Shaping a Minibinder for a SiaC Family Protein

The target is a SiaC family regulatory phosphoprotein domain-containing protein from Bacteroidota.

Target sequence: MRKLTYDETPDSLEVTLDKEKSRFEFYGKSLPENCNDFFNPILDWFTEYMKEPNKETIVTFKLDYFNTSSSKKLLEIFFRLQEIHKQKKNVMINWYYQKEDDDMKESGEAFAEMVVIPFKIIPY

Starting binder: MKKKKKKKKNKSKEEEIEEYLDEAFKEFQNMIEGKRKGKGHVSKEIKKKVIKLAEELIKILLN

In silico complex, binder last:
């Protein structure tokens, strides 16, 4: 499966999706000018990945901020990750939040309660 | 939904996916609002609904 990488910009996430090295990482701020254009390749990547996932999939989110349209795309990612869980393969979300960022903590807790995937909600 | 004969046959796969996503996202917003009002955790009913919506969305994506 081909690796997908995006370099961080002030308004969009750094992304690394690498099946061979088991790296699934999202960093930075998500305010993309066109949310569909930014996220659709990521969603397509996970749609293919979930058909033959690795034995263990740990996805890391360390976001400084994300807007409402990005929240919906995150749900679409989580729904695809739930298919991995349904296949009896390990999947987990590491959700990092800065200790002062109550909104980011609340968002992670809400996502964790919404879906069946285990979340670790990690202060830093 | 009884409207499968018209809406589902006339709707694209992408439109059906979007309808399920919109409903799931509405429930997410309700959870956030509830937490900010001090109502605590998501109800089991909301979680069950979201799981069902996710299953239908994925079924559509794979078909």
């Amino acid at each position: 499966m081909r690796k997908l990488t995006y370099d961080e910009t002030p308004d969009s996430l750094e992304v690394t999706l690498d099946k061979e090295k088991s790296r699934f990482e999202f960093y930075g701020k998500s305010l993309p000018e066109n949310c569909n254009d930014f996220f659709n390749p990521i969603l397509d990547w996970f749609t293919e990945y979930m058909k033959e996932p690795n034995k263990e999939t740990i996805v890391t989110f360390k976001l400084d901020y994300f807007n409402t349209s990005s929240s919906k795309k995150l749900l679409e990612i989580f729904f695809r990750l739930q298919e991995i869980h349904k296949q009896k393969k390990n999947v987990m979300i590491n959700w990092y939040y800065q200790k002062e960022d109550d909104d980011m903590k609340e968002s992670g807790e809400a996502f964790a309660e919404m879906v069946v995937i285990p979340f670790k909600i990690i202060p830093y | 939904m009884k409207k499968k004969k018209k809406k589902k046959k006339n709707k694209s796969k992408e439109e059906e996916i979007e309808e399920y996503l919109d409903e799931a996202f509405k429930e997410f917003q309700n959870m956030i609002e509830g937490k900010r009002k001090g109502k605590g955790h998501v109800s089991k009913e909301i979680k069950k609904k979201v799981i069902k919506l996710a299953e239908e969305l994925i079924k559509i994506l794979l078909n």

All structures and outcomes here are computer predictions of how well the two chains fit, and none is measured.

The binder's Ile58, in its third helix, rests against the target's Met50, Arg80 and Glu83, so what happens with I58F? The design ranks lower than the parent, meaning the best design so far, and Ile58 stays. The model can no longer place the binder with confidence, which leaves no contacts to interpret. A rigid aromatic ring may simply need more room than this site offers.

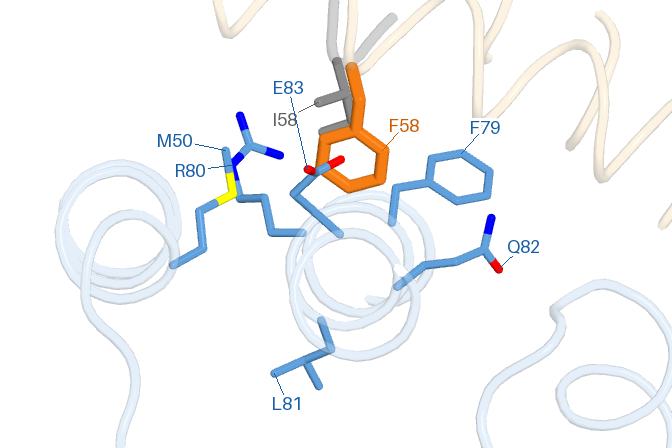
I58F beside the target's Met50, Arg80 and Glu83, with the old side chain in gray, the new one in orange and target residues in blue. Here and below, any dashes link polar atoms that lie close in one sampled model; the text goes by what most predictions agree on, which may be fewer bonds.

In the binder's second helix, Phe25 lies against the target's Thr68, Ser71, Lys72 and Leu75. How does F25H fare? It ranks far higher and becomes the parent. Histidine keeps a flat ring against Thr68, Lys72 and Leu75 while forming hydrogen bonds to Ser71 and the backbone of Thr68. The likely lesson is that this site is partly polar: phenylalanine can cover it, but histidine can also pair with its polar groups.

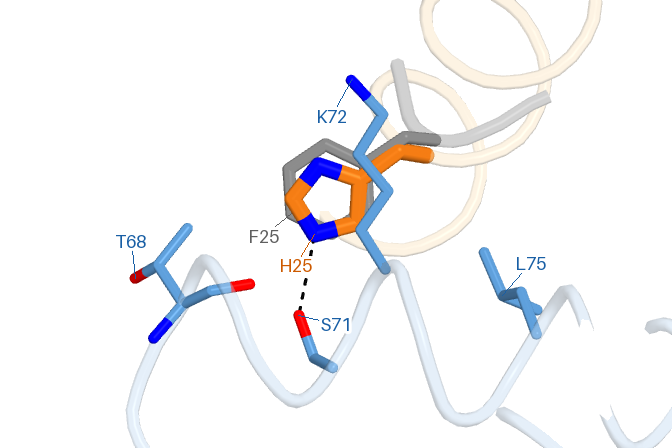
F25H with the target's Thr68, Ser71, Lys72 and Leu75.

One helical turn away, the binder's Leu21 touches the target's Lys72 and Glu76. What does the polar replacement L21N do? The ranking is about the same, and leucine is kept. Asparagine makes a hydrogen bond to Glu76 but gives up Lys72, so the gain and the loss may roughly cancel.

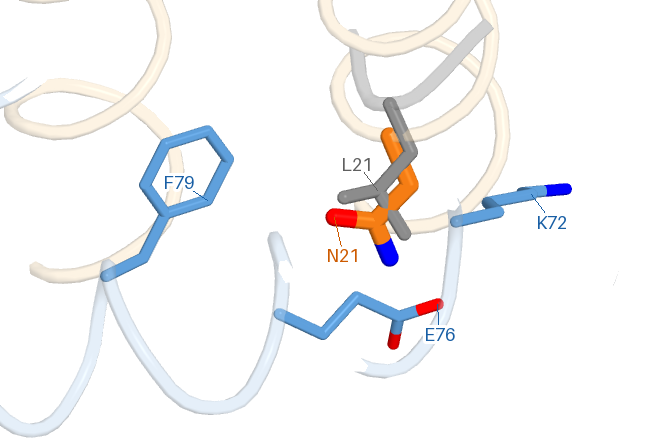
L21N near the target's Lys72, Glu76 and Phe79.

The binder's Phe28 sits on the target's Ala110, Phe111 and Met114. What follows from F28M, which trades its ring for a flexible chain? This step ranks lower, so Phe28 remains. Methionine reaches the same residues and Ser107 too, but elsewhere the binder's His25 loses the target's Leu75 and its Ala24 loses Phe79. A broad, rigid ring probably fills this hydrophobic patch better and helps seat the helix.

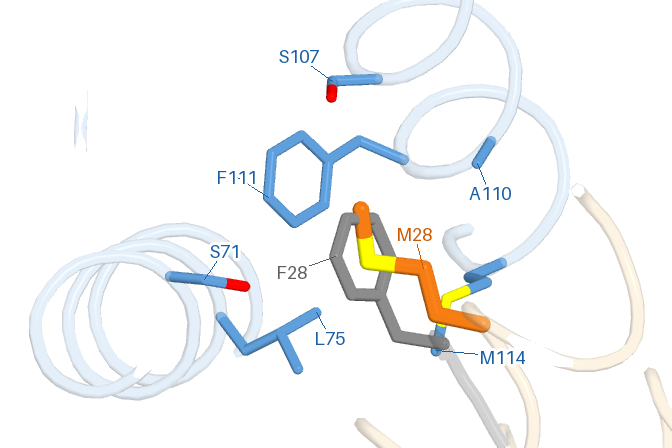
F28M among the target's Ser107, Ala110, Phe111 and Met114.

Asp22 of the binder forms a salt bridge with the target's Lys72. What is the effect of removing its charge with D22Y? The design ranks level with the parent and is set aside. Tyrosine finds no lasting partner on the target, which suggests that the bridge contributes little. Salt bridges exposed to water often do, since water competes for both charges.

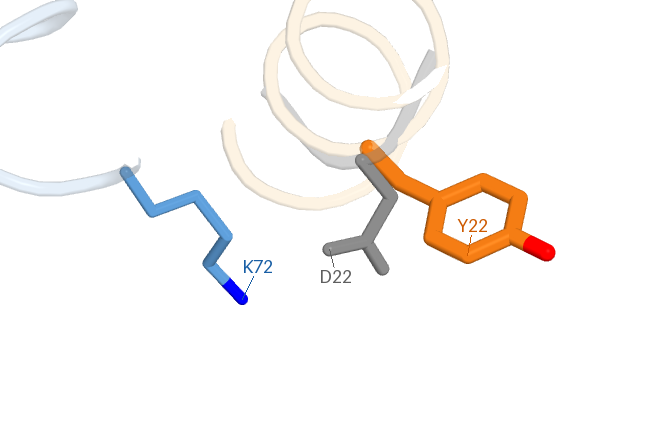
D22Y and the target's Lys72.

On the third helix, the binder's Val50 touches the target's Phe79 and Met114. How does the larger side chain of V50F do here? It ranks lower, and valine stays. The ring still meets Met114 but loses Phe79, and the binder's Lys47 comes away from the target's Glu113. The space seems to suit a compact residue, with extra bulk disturbing the fit.

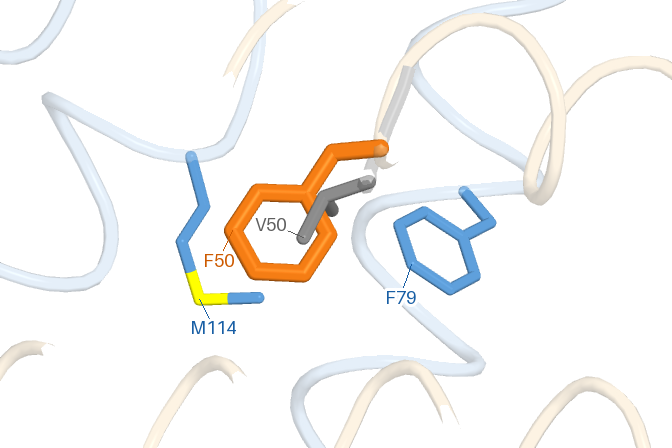
V50F with the target's Phe79 and Met114.

Back at the binder's Leu21, which touches the target's Lys72 and Glu76, what comes of L21M? The result ranks higher, making this the new parent. Methionine holds both contacts and extends to the target's Leu75 and Phe79, while the binder's Leu57 also meets Phe79. Its longer, unbranched chain probably reaches hydrophobic surface that neither leucine nor asparagine covers well.

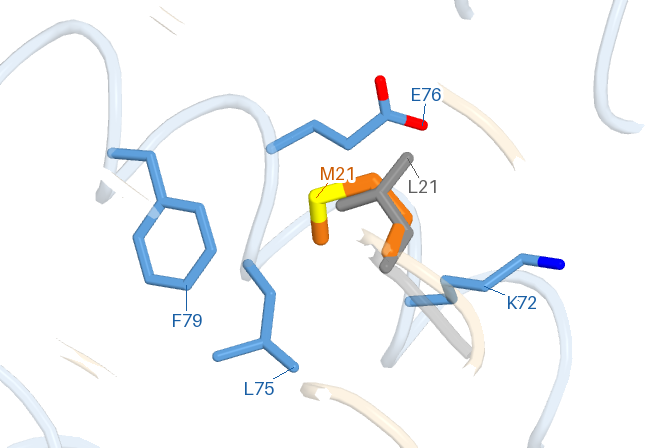
L21M with the target's Lys72, Leu75, Glu76 and Phe79.

The binder's Ile32 leans on the target's Glu106 and Ala110. Does moving the branch of its side chain, as I32L does, matter? The ranking hardly moves, and isoleucine is retained. Leucine touches the same residues, so this spot appears indifferent to the shape of the branch.

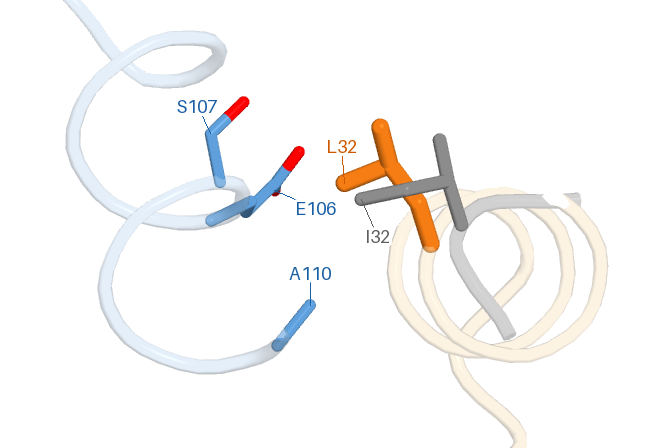
I32L beside the target's Glu106, Ser107 and Ala110.

Arg36 of the binder pairs with the target's Asp103 in a salt bridge. What if R36G removes the side chain altogether? The design ranks about the same, and the parent is unchanged. The bridge disappears, as does one from the binder's Lys35 to the target's Glu113, while another forms between the binder's Glu55 and the target's Lys86. Such peripheral charge pairs may be weak, or may substitute for one another.

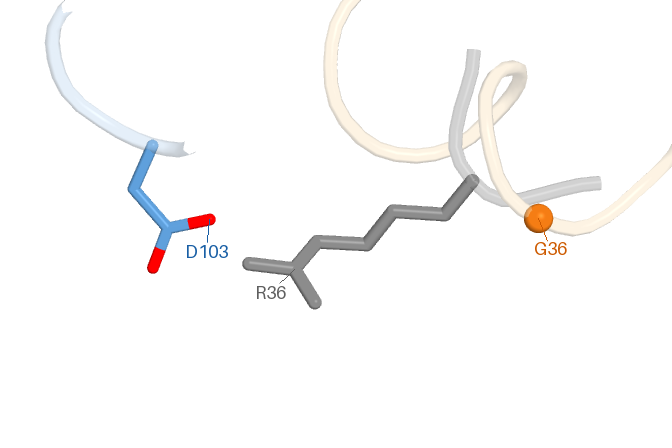
R36G and the target's Asp103.

Where does V50T lead, given that the binder's Val50 touches the target's Phe79 and Met114? It ranks alongside the parent, which keeps its valine. Threonine loses Phe79 but stays against Met114 and donates a hydrogen bond to its backbone. Being close to valine in size, it presumably avoids the crowding that phenylalanine may cause, and the new bond may repay the lost contact.

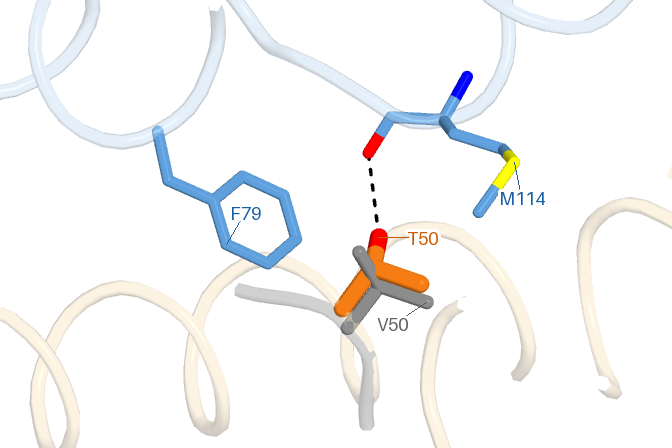
V50T with the target's Phe79 and Met114.

Near the binder's C-terminus, Leu61 lies against the target's Met50 and Arg80. How does L61E, placing an acid beside that arginine, turn out? It ranks far lower and is dropped. Glutamate does form a salt bridge with Arg80, but it loses Met50 and sits close to the like charge of the target's Glu76. The binder's Leu62 also lets go of the target's Lys51. The bridge apparently cannot make up for the repulsion and the lost hydrophobic cover.

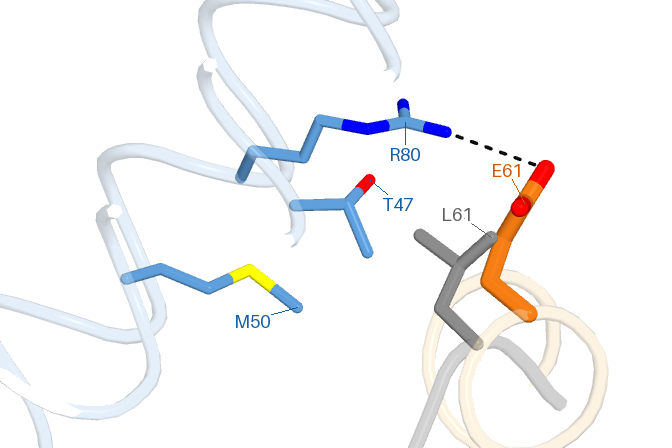
L61E near the target's Thr47, Met50 and Arg80.

The binder's Ile58 still touches the target's Met50, Arg80 and Glu83. What does shortening it with I58V bring? There is no real change in rank, and Ile58 stays. Valine keeps only Glu83, so the other contacts seem dispensable. Taken with the phenylalanine step, this suggests that the site tolerates a smaller side chain more readily than a larger one.

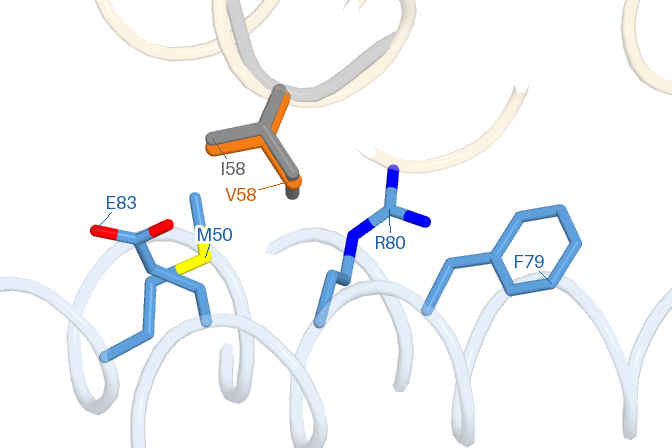
I58V with the target's Met50, Phe79, Arg80 and Glu83.

In the loop between the binder's second and third helices, Val42 rests on the target's Glu113. What does the extra carbon of V42I do? This design ranks higher and takes over as the parent. Isoleucine touches Met114 as well as Glu113, and its backbone forms a hydrogen bond to Glu113. The binder's Lys47 also bonds to the backbone of that glutamate. The added reach probably settles the loop against the target, helping those bonds to form.

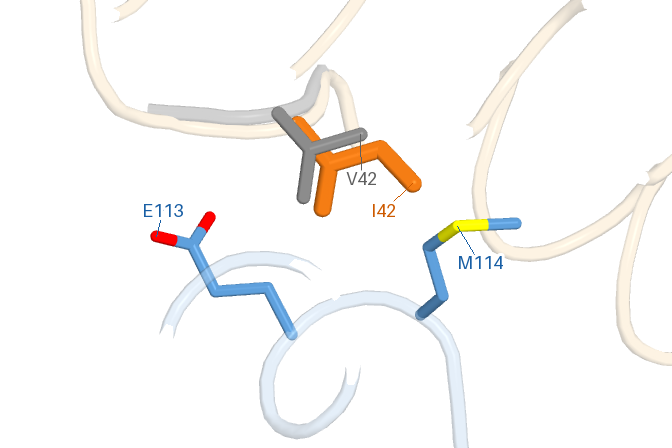
V42I with the target's Glu113 and Met114.

In this parent, the binder's Ile32 touches the target's Ser107 and Ala110. How does I32L behave in the new setting? It ranks about even and is not carried forward. Leucine keeps Ala110 and exchanges Ser107 for Glu106, with which the binder's Arg36 now forms a salt bridge. Either branched side chain seems adequate.

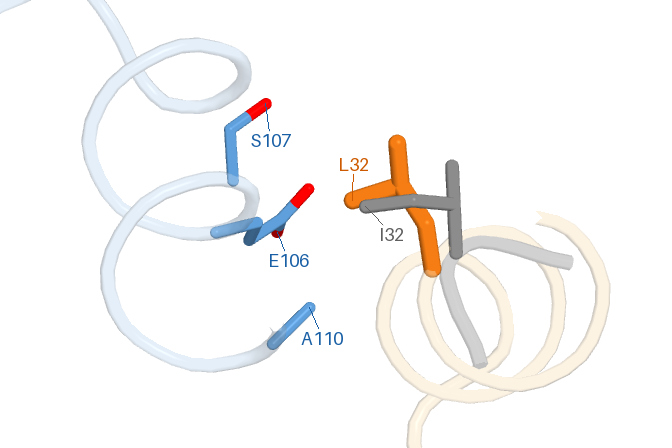
I32L near the target's Glu106, Ser107 and Ala110.

Lys26, on the binder's second helix, has no persistent contact with the target. What does K26S change? The rank is essentially unaltered, so lysine remains. Serine makes no lasting contact either, as expected for a position that probably faces solvent.

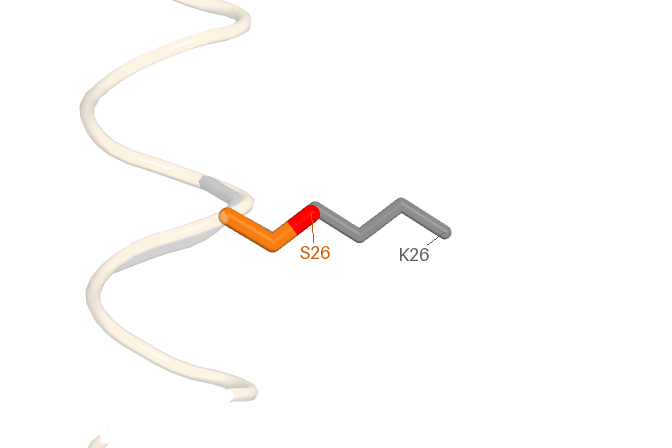
K26S, with no target residue near enough to be drawn.

The binder's Met21 spans the target's Lys72, Leu75, Glu76 and Phe79. What happens when M21D puts a short acid there? The design ranks far lower, and methionine is kept. The model gives no reliable placement for the binder, so any reason must come from chemistry alone. Aspartate would leave the hydrophobic surface uncovered and bring negative charge close to Glu76. Asparagine, similar in size but neutral, did about as well as leucine, which points to charge as the main problem.

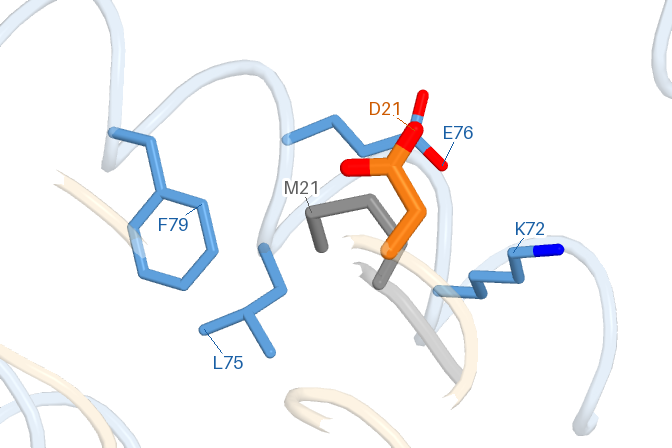
M21D with the target's Lys72, Leu75, Glu76 and Phe79.

Lys35 of the binder lies along the target's Glu106, Glu109 and Ala110 and forms a salt bridge with Glu113. How does K35R compare? The two rank about equally, and the parent stands. Arginine bridges to Glu106, Glu109 and Glu113, while the binder's Ile42 loses the target's Met114. That loss may offset the gain, or extra exposed charge pairs may just add little.

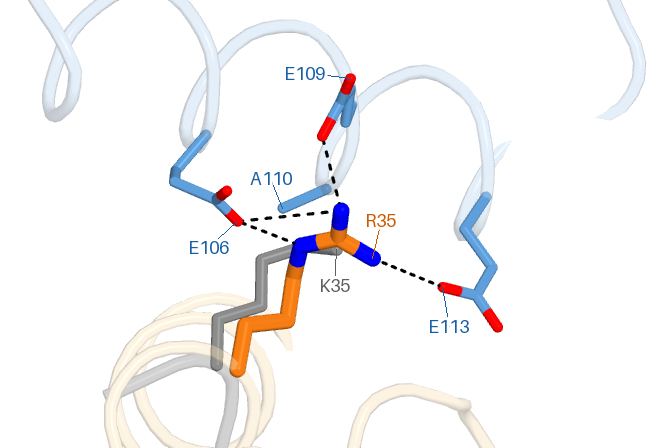
K35R with the target's Glu106, Glu109, Ala110 and Glu113.

Gly40, in the binder's loop, only grazes the target's Glu113. What results from giving it a positive side chain with G40R? The ranking stays much as it was, and glycine is retained. Arginine also just brushes Glu113, and the binder's Ile42 no longer rests on that residue. A nearby opposite charge seems to offer little unless the side chain actually engages it.

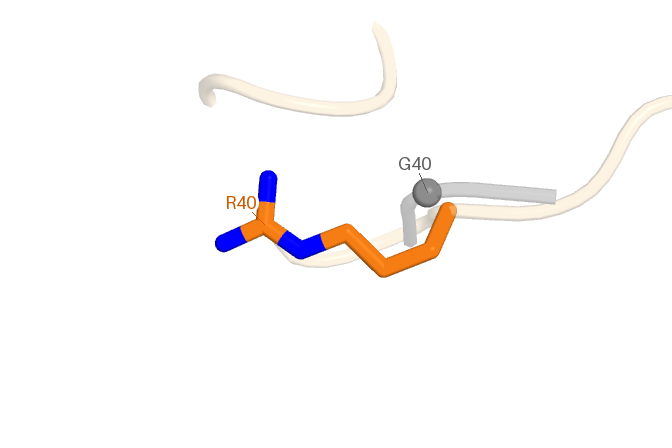
G40R, with no target residue close enough to be shown.

The best design overall carries F25H, L21M and V42I. It ranks far higher than the starting binder, and its interface is predicted with confidence.

Final binder: MKKKKKKKKNKSKEEEIEEYMDEAHKEFQNMIEGKRKGKGHISKEIKKKVIKLAEELIKILLN

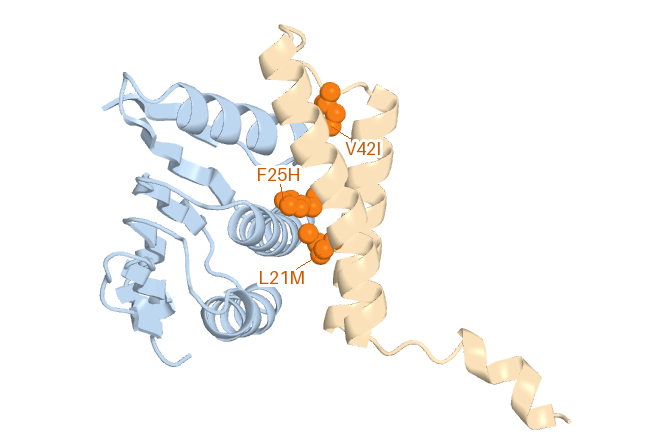
The whole final complex, with the target in pale blue, the binder in pale orange and the side chains that differ from the start as orange spheres.

So what does this target want from a binder? The predictions favor hydrophobic cover of its Leu75, Phe79, Phe111 and Met114, with well-placed hydrogen bonds alongside. On the binder's second helix, that means a long, flexible, nonpolar chain at position 21, an aromatic ring at 28, and a histidine at 25 that can bond to the target's Thr68 and Ser71. In the loop, they favor isoleucine at 42, reaching the target's Glu113 and Met114. On the third helix, they favor compact side chains at 50 and 58, and leucine at 61 against the target's Met50 and Arg80.

The predictions disfavor aromatic bulk at binder positions 50 and 58, methionine in place of the ring at 28, and above all acids at 21 and 61, both near the target's Glu76. Binder positions 22, 26, 32, 35, 36 and 40 accept the replacements tried with little effect, and adding or removing peripheral salt bridges does little to predicted binding.